The target is the Rho-GAP domain of human T-cell activation Rho GTPase-activating protein.

Target sequence: QPLSIICGDSDTLPRPIQDILTILCLKGPSTEGIFRRAANEKARKELKEELNSGDAVDLERLPVHLLAVVFKDFLRSIPRKLLSSDLFEEWMGALEMQDEEDRIEALKQVADKLPRPNLLLLKHLVYVLHLISKNSEVNRMDSSNLAICIGPNMLTLENDQSLSFEAQKDLNNKVKTLVEFLIDNCFEIF

Starting minibinder sequence: GALARADEPLSRYQQRRMRVPKRYLESDISEDKRRRAFDIARRLFQALLNLIFGIATPRQTAREMRALWREFQRLAAE

Computed backbone of the complex, before any changes:
Amino acid sequence: QPLSIICGDSDTLPRPIQDILTILCLKGPSTEGIFRRAANEKARKELKEELNSGDAVDLERLPVHLLAVVFKDFLRSIPRKLLSSDLFEEWMGALEMQDEEDRIEALKQVADKLPRPNLLLLKHLVYVLHLISKNSEVNRMDSSNLAICIGPNMLTLENDQSLSFEAQKDLNNKVKTLVEFLIDNCFEIF
Amino acid sequence: GALARADEPLSRYQQRRMRVPKRYLESDISEDKRRRAFDIARRLFQALLNLIFGIATPRQTAREMRALWREFQRLAAE
Repeated sequence: QPLSIICGDSDTLPRPIQDILTILCLKGPSTEGIFRRAANEKARKELKEELNSGDAVDLERLPVHLLAVVFKDFLRSIPRKLLSSDLFEEWMGALEMQDEEDRIEALKQVADKLPRPNLLLLKHLVYVLHLISKNSEVNRMDSSNLAICIGPNMLTLENDQSLSFEAQKDLNNKVKTLVEFLIDNCFEIF
Repeated sequence: GALARADEPLSRYQQRRMRVPKRYLESDISEDKRRRAFDIARRLFQALLNLIFGIATPRQTAREMRALWREFQRLAAE
């Protein structure tokens, strides 16, 4: 489902997504390998089915790694992805600016072109990822590691399934660099 | 379930297990407190995001956070 349909016209995230992000905010910084480690595949499918059906789920009782994996699945399901494949060249152009203050301003301008629900979710996500990255001595996930693990779910090119191995590797590296910078500089960009 | 049908005699084991221990009632209260505490945490998270991204002033945020802290203290005292 597109974020615009799920969020409607309100300035709020869907309650399950907000709750998952709240739990990741509370428990993620102390969770080793958060966003990197896998979850039980059966539990993953079952939780996705329960959330899609609108059933009430006691998310607080579930393993944090399961919530992170299902959250990544949700990101992957967003049409054109969270950062919008339509804006790919604008994201990359902004990131290539040599002066950091110019780079931050350019990235801010690209972010403002996102659909409102995308920008809302992005603000929540980068804040949580930032908090996790600042506790990497405990959780072993700095901004670089987080960008590697979550970046492919946040931005792709249209028709990326036809890419060669080398082109896919280049895409992943570019997206990783972008997401790492967004995590590290989220307070100035957003 | 733990309960037999109404027209069947209960075993000695089943009769003992049908008692509602005091700790079960306390567990239900504990779960309610856990859920209410999480609601406070959700609202705190949103308040912090609003501050960080310029939607709320530091004064507005401090007022809200103090109110949330008072709610949490009242909940803990129950």

All structures and binding effects described here come from computation rather than measurement.

What does I55R, in a loop of the binder, do to the starting design?

Predicted binding is about the same, so the starting design remains the current lead. I55 has no steady contact, whereas arginine forms a salt bridge with target D11 but also approaches the positive target R116. Attraction and repulsion may cancel.

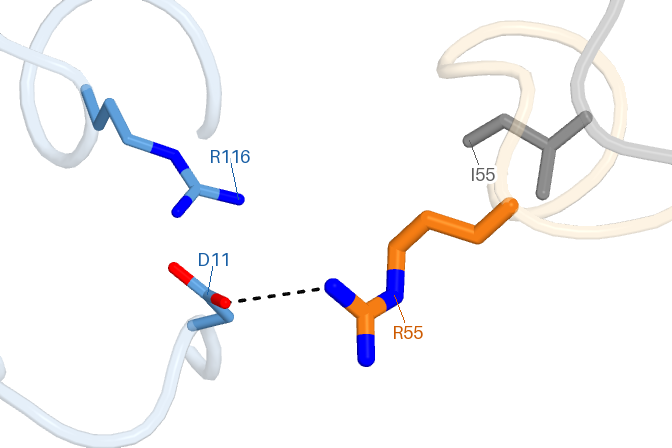
I55R is shown with target D11 and R116, with the old side chain gray, the new one orange and target residues blue. Throughout, dashed lines are the polar contacts of just the one model drawn; some don't hold up in repeat predictions, and the text doesn't count them.

How does a candidate with R23D in helix 1 and F38M and L49M in helix 2 fare?

It leaves predicted binding essentially unchanged and is set aside. Binder position 23 makes no steady contact either way. M38 keeps target D19, T22 and I23 but loses L26 and E60, while M49 adds target K123 to H124 and Y127, possibly offsetting that loss.

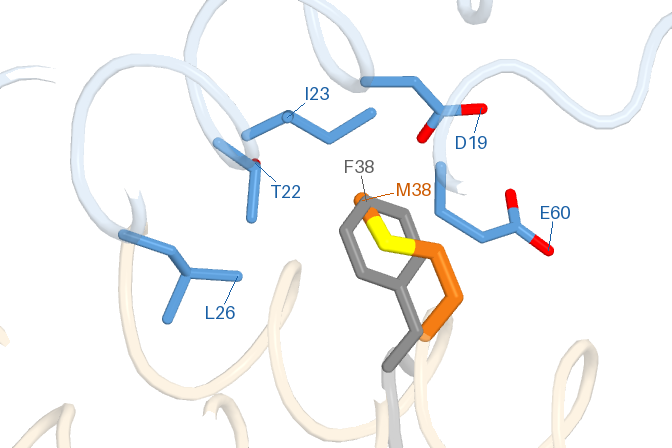
F38M is shown with target D19, T22, I23, L26 and E60.

What follows from A2P and P9A in helix 1, with A77R in helix 3?

Predicted binding is weaker. None of these positions touches the target steadily, before or after, so their contacts do not explain the result.

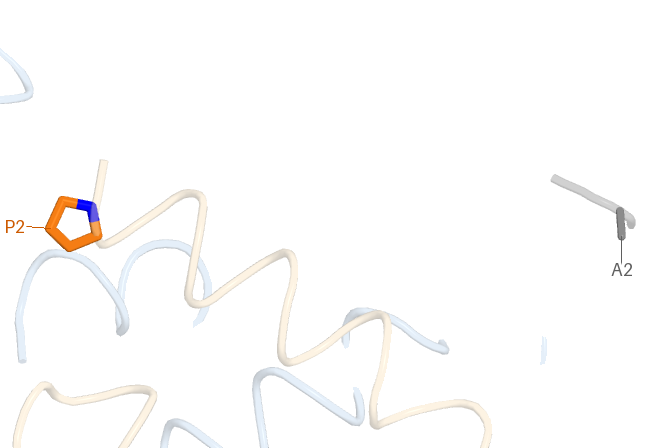
A2P is shown with the old binder laid onto the new pose and no target residue close enough to draw.

What does F38M do alone?

It makes predicted binding much weaker, and no reliable bound arrangement emerges. The F38 ring lies against target D19, T22, I23, L26 and E60, a broad patch that flexible methionine may cover poorly. Why methionine is tolerated alongside R23D and L49M is unclear.

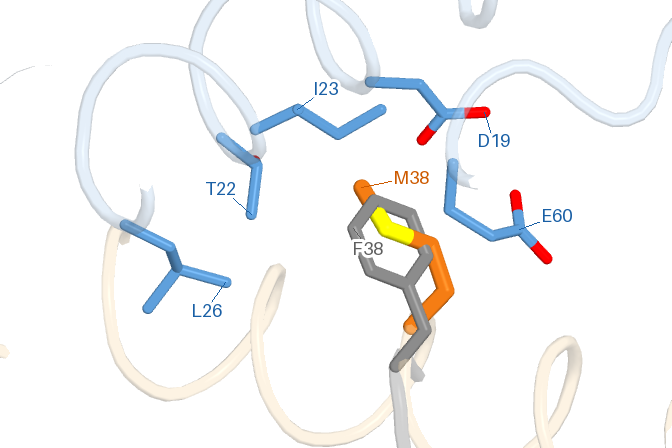
F38M appears beside target D19, T22, I23, L26 and E60.

What if R16E in helix 1 joins F45L and F53D in helix 2?

Predicted binding is far weaker, and the binder cannot be placed with confidence. R16 has no steady contact, but F45 sits among target L21, T22, C25, H124, Y127 and V128, and F53 rests against target K123 and F190. Losing both rings may remove too much packing, though no single substitution can be blamed.

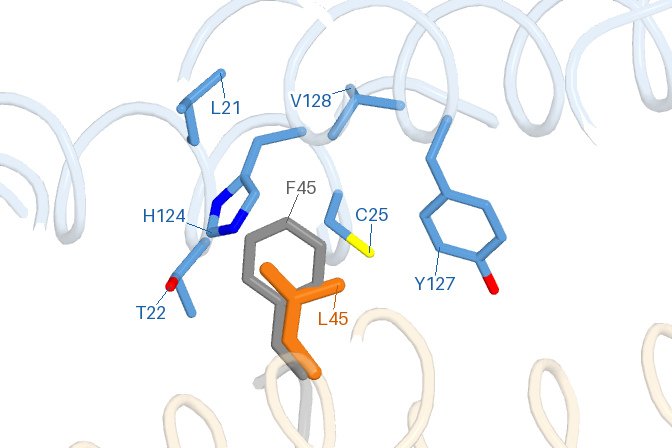
F45L is shown with target L21, T22, C25, H124, Y127 and V128.

How does F38E compare with the current lead?

Much weaker binding is predicted, with no dependable pose. Glutamate would replace a ring with a negative charge near the acidic target D19 and E60 and the nonpolar I23 and L26, probably a poor match for both kinds of neighbour.

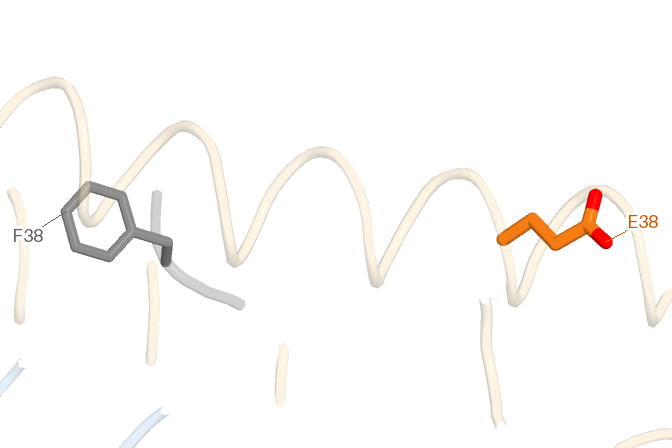
F38E is shown with the old binder overlaid on the new pose and no target residue within drawing range.

What happens with G1S at the N-terminus, D7K in helix 1 and F53D?

Predicted binding is much stronger, and this candidate becomes the current lead. The pose shifts. S1 has no steady contact, but K7, unlike the aspartate before it, leans on target F187 and hydrogen-bonds to the backbone of F187 and F190. D53 trades the ring's packing for a hydrogen bond to target H124. Binder E8 and S11 also reach target F187 and Y127, respectively. Engaging helix 1 plausibly helps, although the substitutions' separate contributions are unknown.

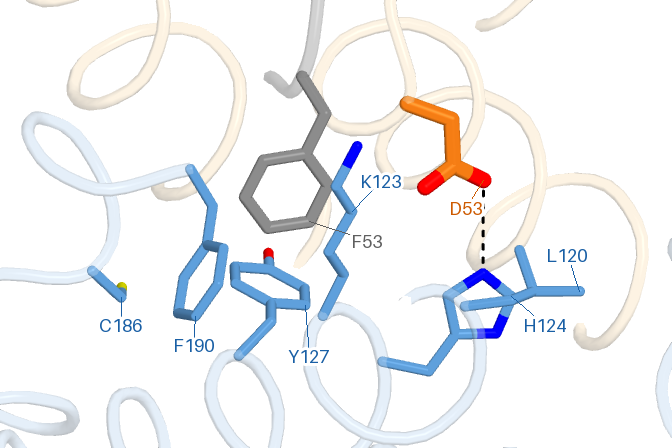
F53D is shown with target L120, K123, H124, Y127, C186 and F190.

How does this lead respond to F45L, L49I and I55R?

Its predicted binding becomes far weaker, and its placement uncertain. In the lead, F45 and L49 both touch target Y127, while I55 has no steady partner. Shrinking one side chain and changing the branching of the next along the helix face may disrupt their shared packing.

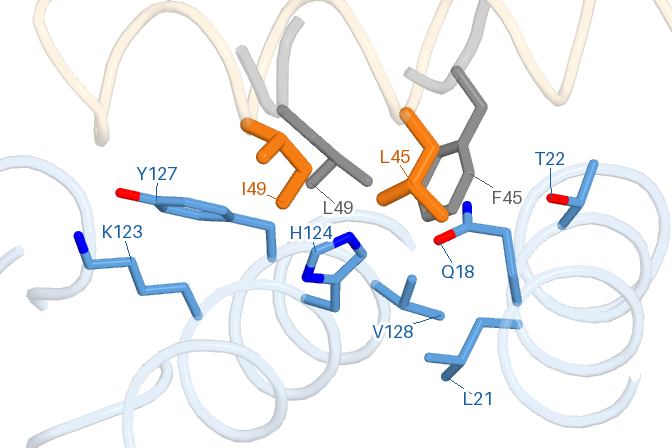
F45L and L49I are shown with target residues including L21, T22, H124 and Y127.

What comes of K22W in helix 1 with A41I and F45W in helix 2?

The result is much weaker predicted binding. W22 adds target I23 and E60 to L26 and K27, and I41, like alanine, only grazes target T22 and L26. W45 loses target L21 and V128, and binder K7 loses its hydrogen bonds to the target backbone. Tryptophan may be too bulky at position 45, though it is not tested alone.

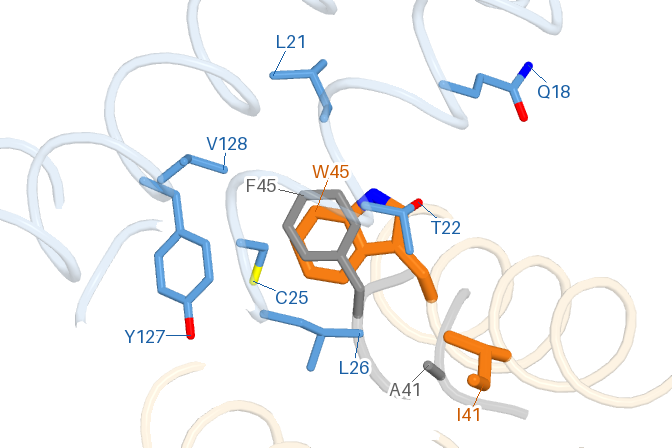
F45W and A41I are shown with target residues including L21, T22, L26 and V128.

What about S11D and Q14L in helix 1, with L48M in helix 2?

Predicted binding holds roughly level, so the lead stays. D11 adds a hydrogen bond to target H130 and a salt bridge with K134, and M48 adds packing against target F187. L14 still touches target Y127 but cannot hydrogen-bond to it, and binder R34 loses its salt bridges with target D58 and E60. Gains and losses may balance.

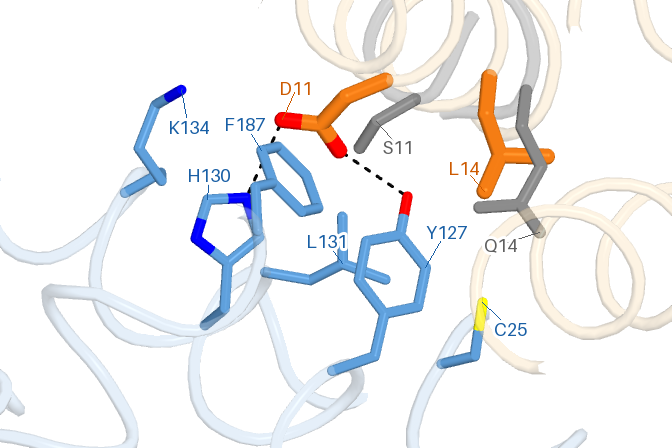
S11D and Q14L are shown with target residues including Y127, H130, K134 and F187.

How do R34Y, R42N and L49S, all in helix 2, affect the design?

They leave predicted binding far weaker, without a trustworthy pose. In the lead, R34 pairs with target D58 and E60, R42 pairs with target D19, and L49 covers target H124 and Y127. Removing these charges and nonpolar bulk together probably costs too much.

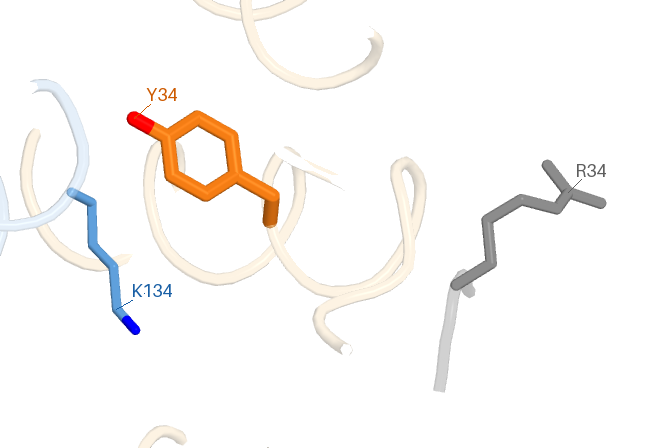
R34Y is shown near target K134, with the old binder laid onto the new pose.

What is the effect of combining Q14L, L49I and I55R?

Predicted binding is stronger, and all three carry forward in the current lead. L14 keeps packing against target Y127 without glutamine's hydrogen bond, I49 retains target H124 and Y127, and R55 approaches the like-charged target R116. These contacts do not readily explain the gain. A subtle reseating might: binder S1, A4 and F45 pick up target E188, F187 and H124, respectively.

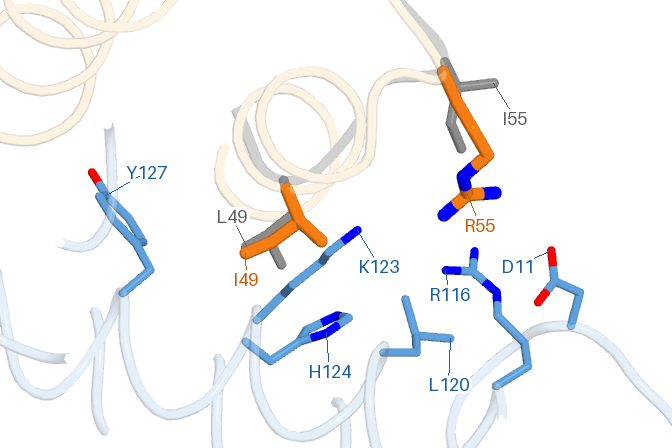
L49I and I55R are shown with target residues including D11, R116, H124 and Y127.

What if those positions change again, through L14F, I49M and R55K?

There is little difference in predicted binding, and the lead is kept. F14 adds target C25, M49 adds target K123, and K55 forms a salt bridge with target D11. Binder S1 and A4 lose their newly gained contacts, perhaps cancelling any benefit.

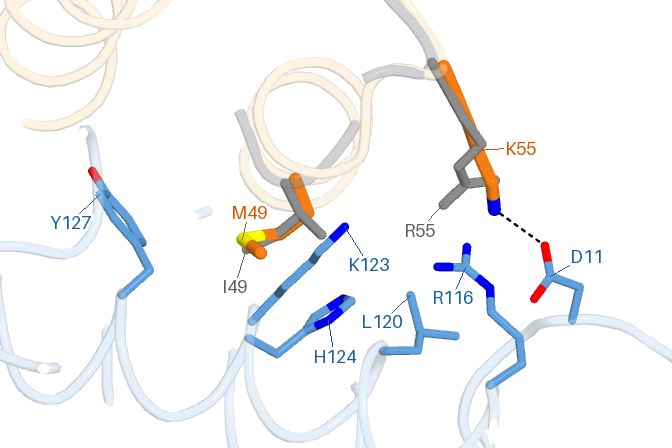
I49M and R55K are shown with target residues including D11, R116, K123 and Y127.

How does a candidate with L25K in helix 1, F38R and R42E perform?

Its predicted binding is much weaker, with no convincing placement. L25 only brushes target L26 and E60, so the other substitutions seem likelier causes. R38 gives up the ring's packing, and E42 would face target D19 with a like charge in place of a salt bridge.

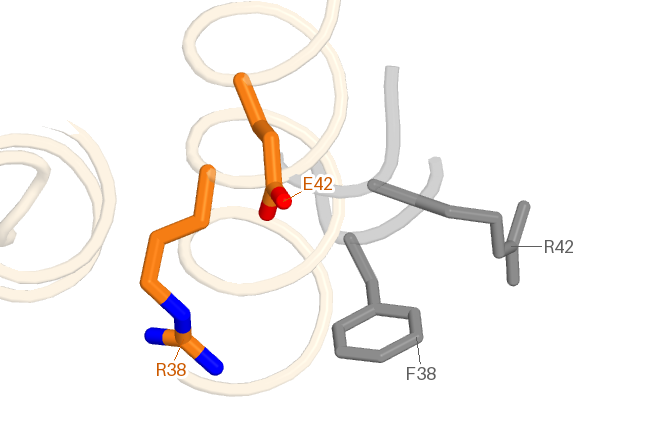
F38R and R42E are shown with the old binder laid onto the new pose and no target residue near enough to draw.

What do R42K, L48I and D53E do together?

Predicted binding is weaker. K42 keeps the salt bridge with target D19 but exchanges Q18 for T22, and I48 still touches target Y127. In the current lead, D53 pairs with target R116 and K123, whereas the longer E53 loses R116 and touches L120. That lost pairing may contribute, though every substitution preserves charge.

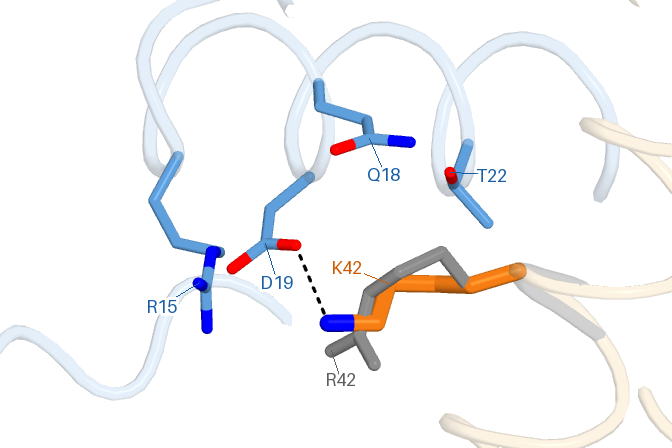
R42K is shown with target R15, Q18, D19 and T22.

What does P21I, in helix 1, do alone?

It gives stronger predicted binding, making this candidate the current lead. Proline has no steady contact, while isoleucine settles against target L26, and binder Q15 gains a hydrogen bond to target N135. Both added nonpolar packing and a more regular helix without proline could contribute.

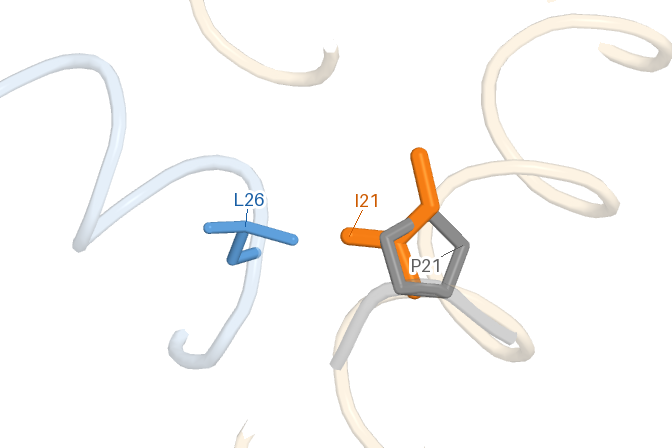
P21I is shown beside target L26.

How do K7W, R34N and F45Y compare with that lead?

Weaker binding is predicted. W7 lies against target F187 and F190 but loses lysine's hydrogen bond to the F187 backbone. N34 hydrogen-bonds to target E60, and Y45 hydrogen-bonds to target H124 while losing Y127. The new polar contacts may not repay those losses.

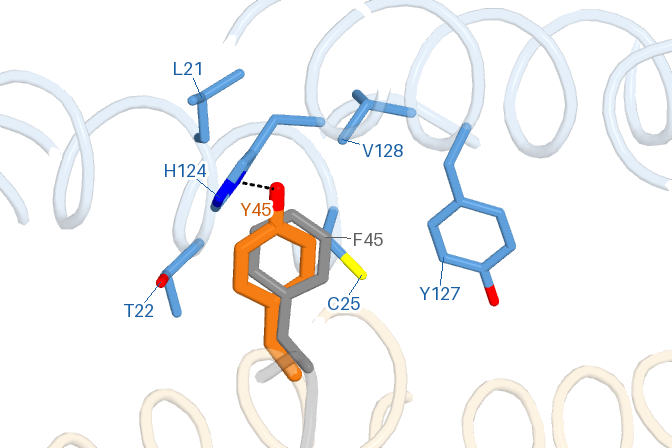
F45Y is shown with target L21, T22, C25, H124, Y127 and V128.

What results from Q15E in helix 1, F45L in helix 2 and R66E in helix 3?

Predicted binding is about the same, and the lead stands. L45 retains only target C25 and Y127, and position 66 has no steady contact. E15 trades its hydrogen bond to target N135 for a salt bridge with target K134, which binder E8 now also reaches. These charge pairs may compensate for the reduced packing.

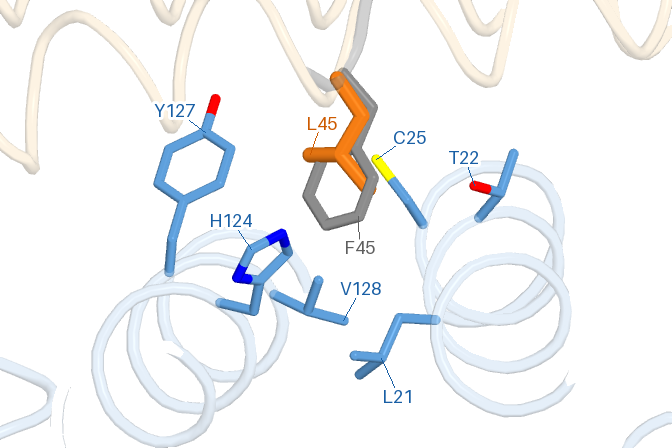
F45L appears among target L21, T22, C25, H124, Y127 and V128.

The best design overall carries G1S, D7K, Q14L, P21I, L49I, F53D and I55R, and its predicted binding is much stronger than the starting design's.

Final sequence: SALARAKEPLSRYLQRRMRVIKRYLESDISEDKRRRAFDIARRLFQALINLIDGRATPRQTAREMRALWREFQRLAAE

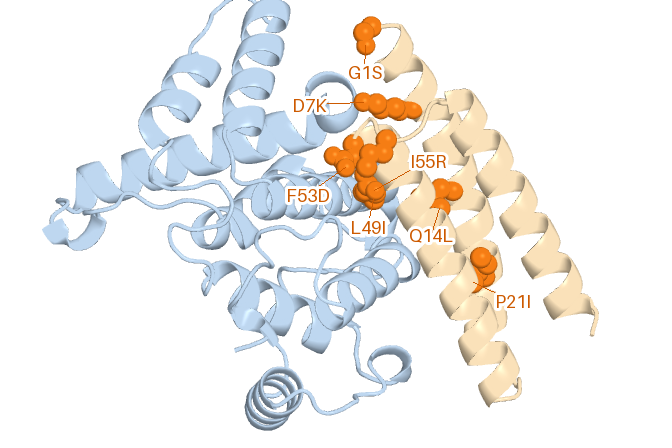
The final complex shows the target in pale blue and the binder in pale orange, with side chains that differ from the start as orange spheres.

The predictions favor a binder whose helix 2 presents phenylalanine at 38, against target I23 and L26, and at 45, among target L21, C25, Y127 and V128. Nonpolar side chains at binder positions 48, 49 and 52 cover target Y127. Around this core, the favored design pairs R42 with target D19 and D53 with target R116 and K123. Helix 1 extends the interface, with K7 hydrogen-bonding to the backbone of target F187, S11 and L14 meeting target Y127, and nonpolar I21 against target L26.

The predictions argue against proline at binder position 21 and charge at 38, where even methionine is risky. Replacing F45 or removing the positive charge at 42 also looks unfavorable, though that evidence comes from combined substitutions, and leucine at 45 is tolerated in one setting.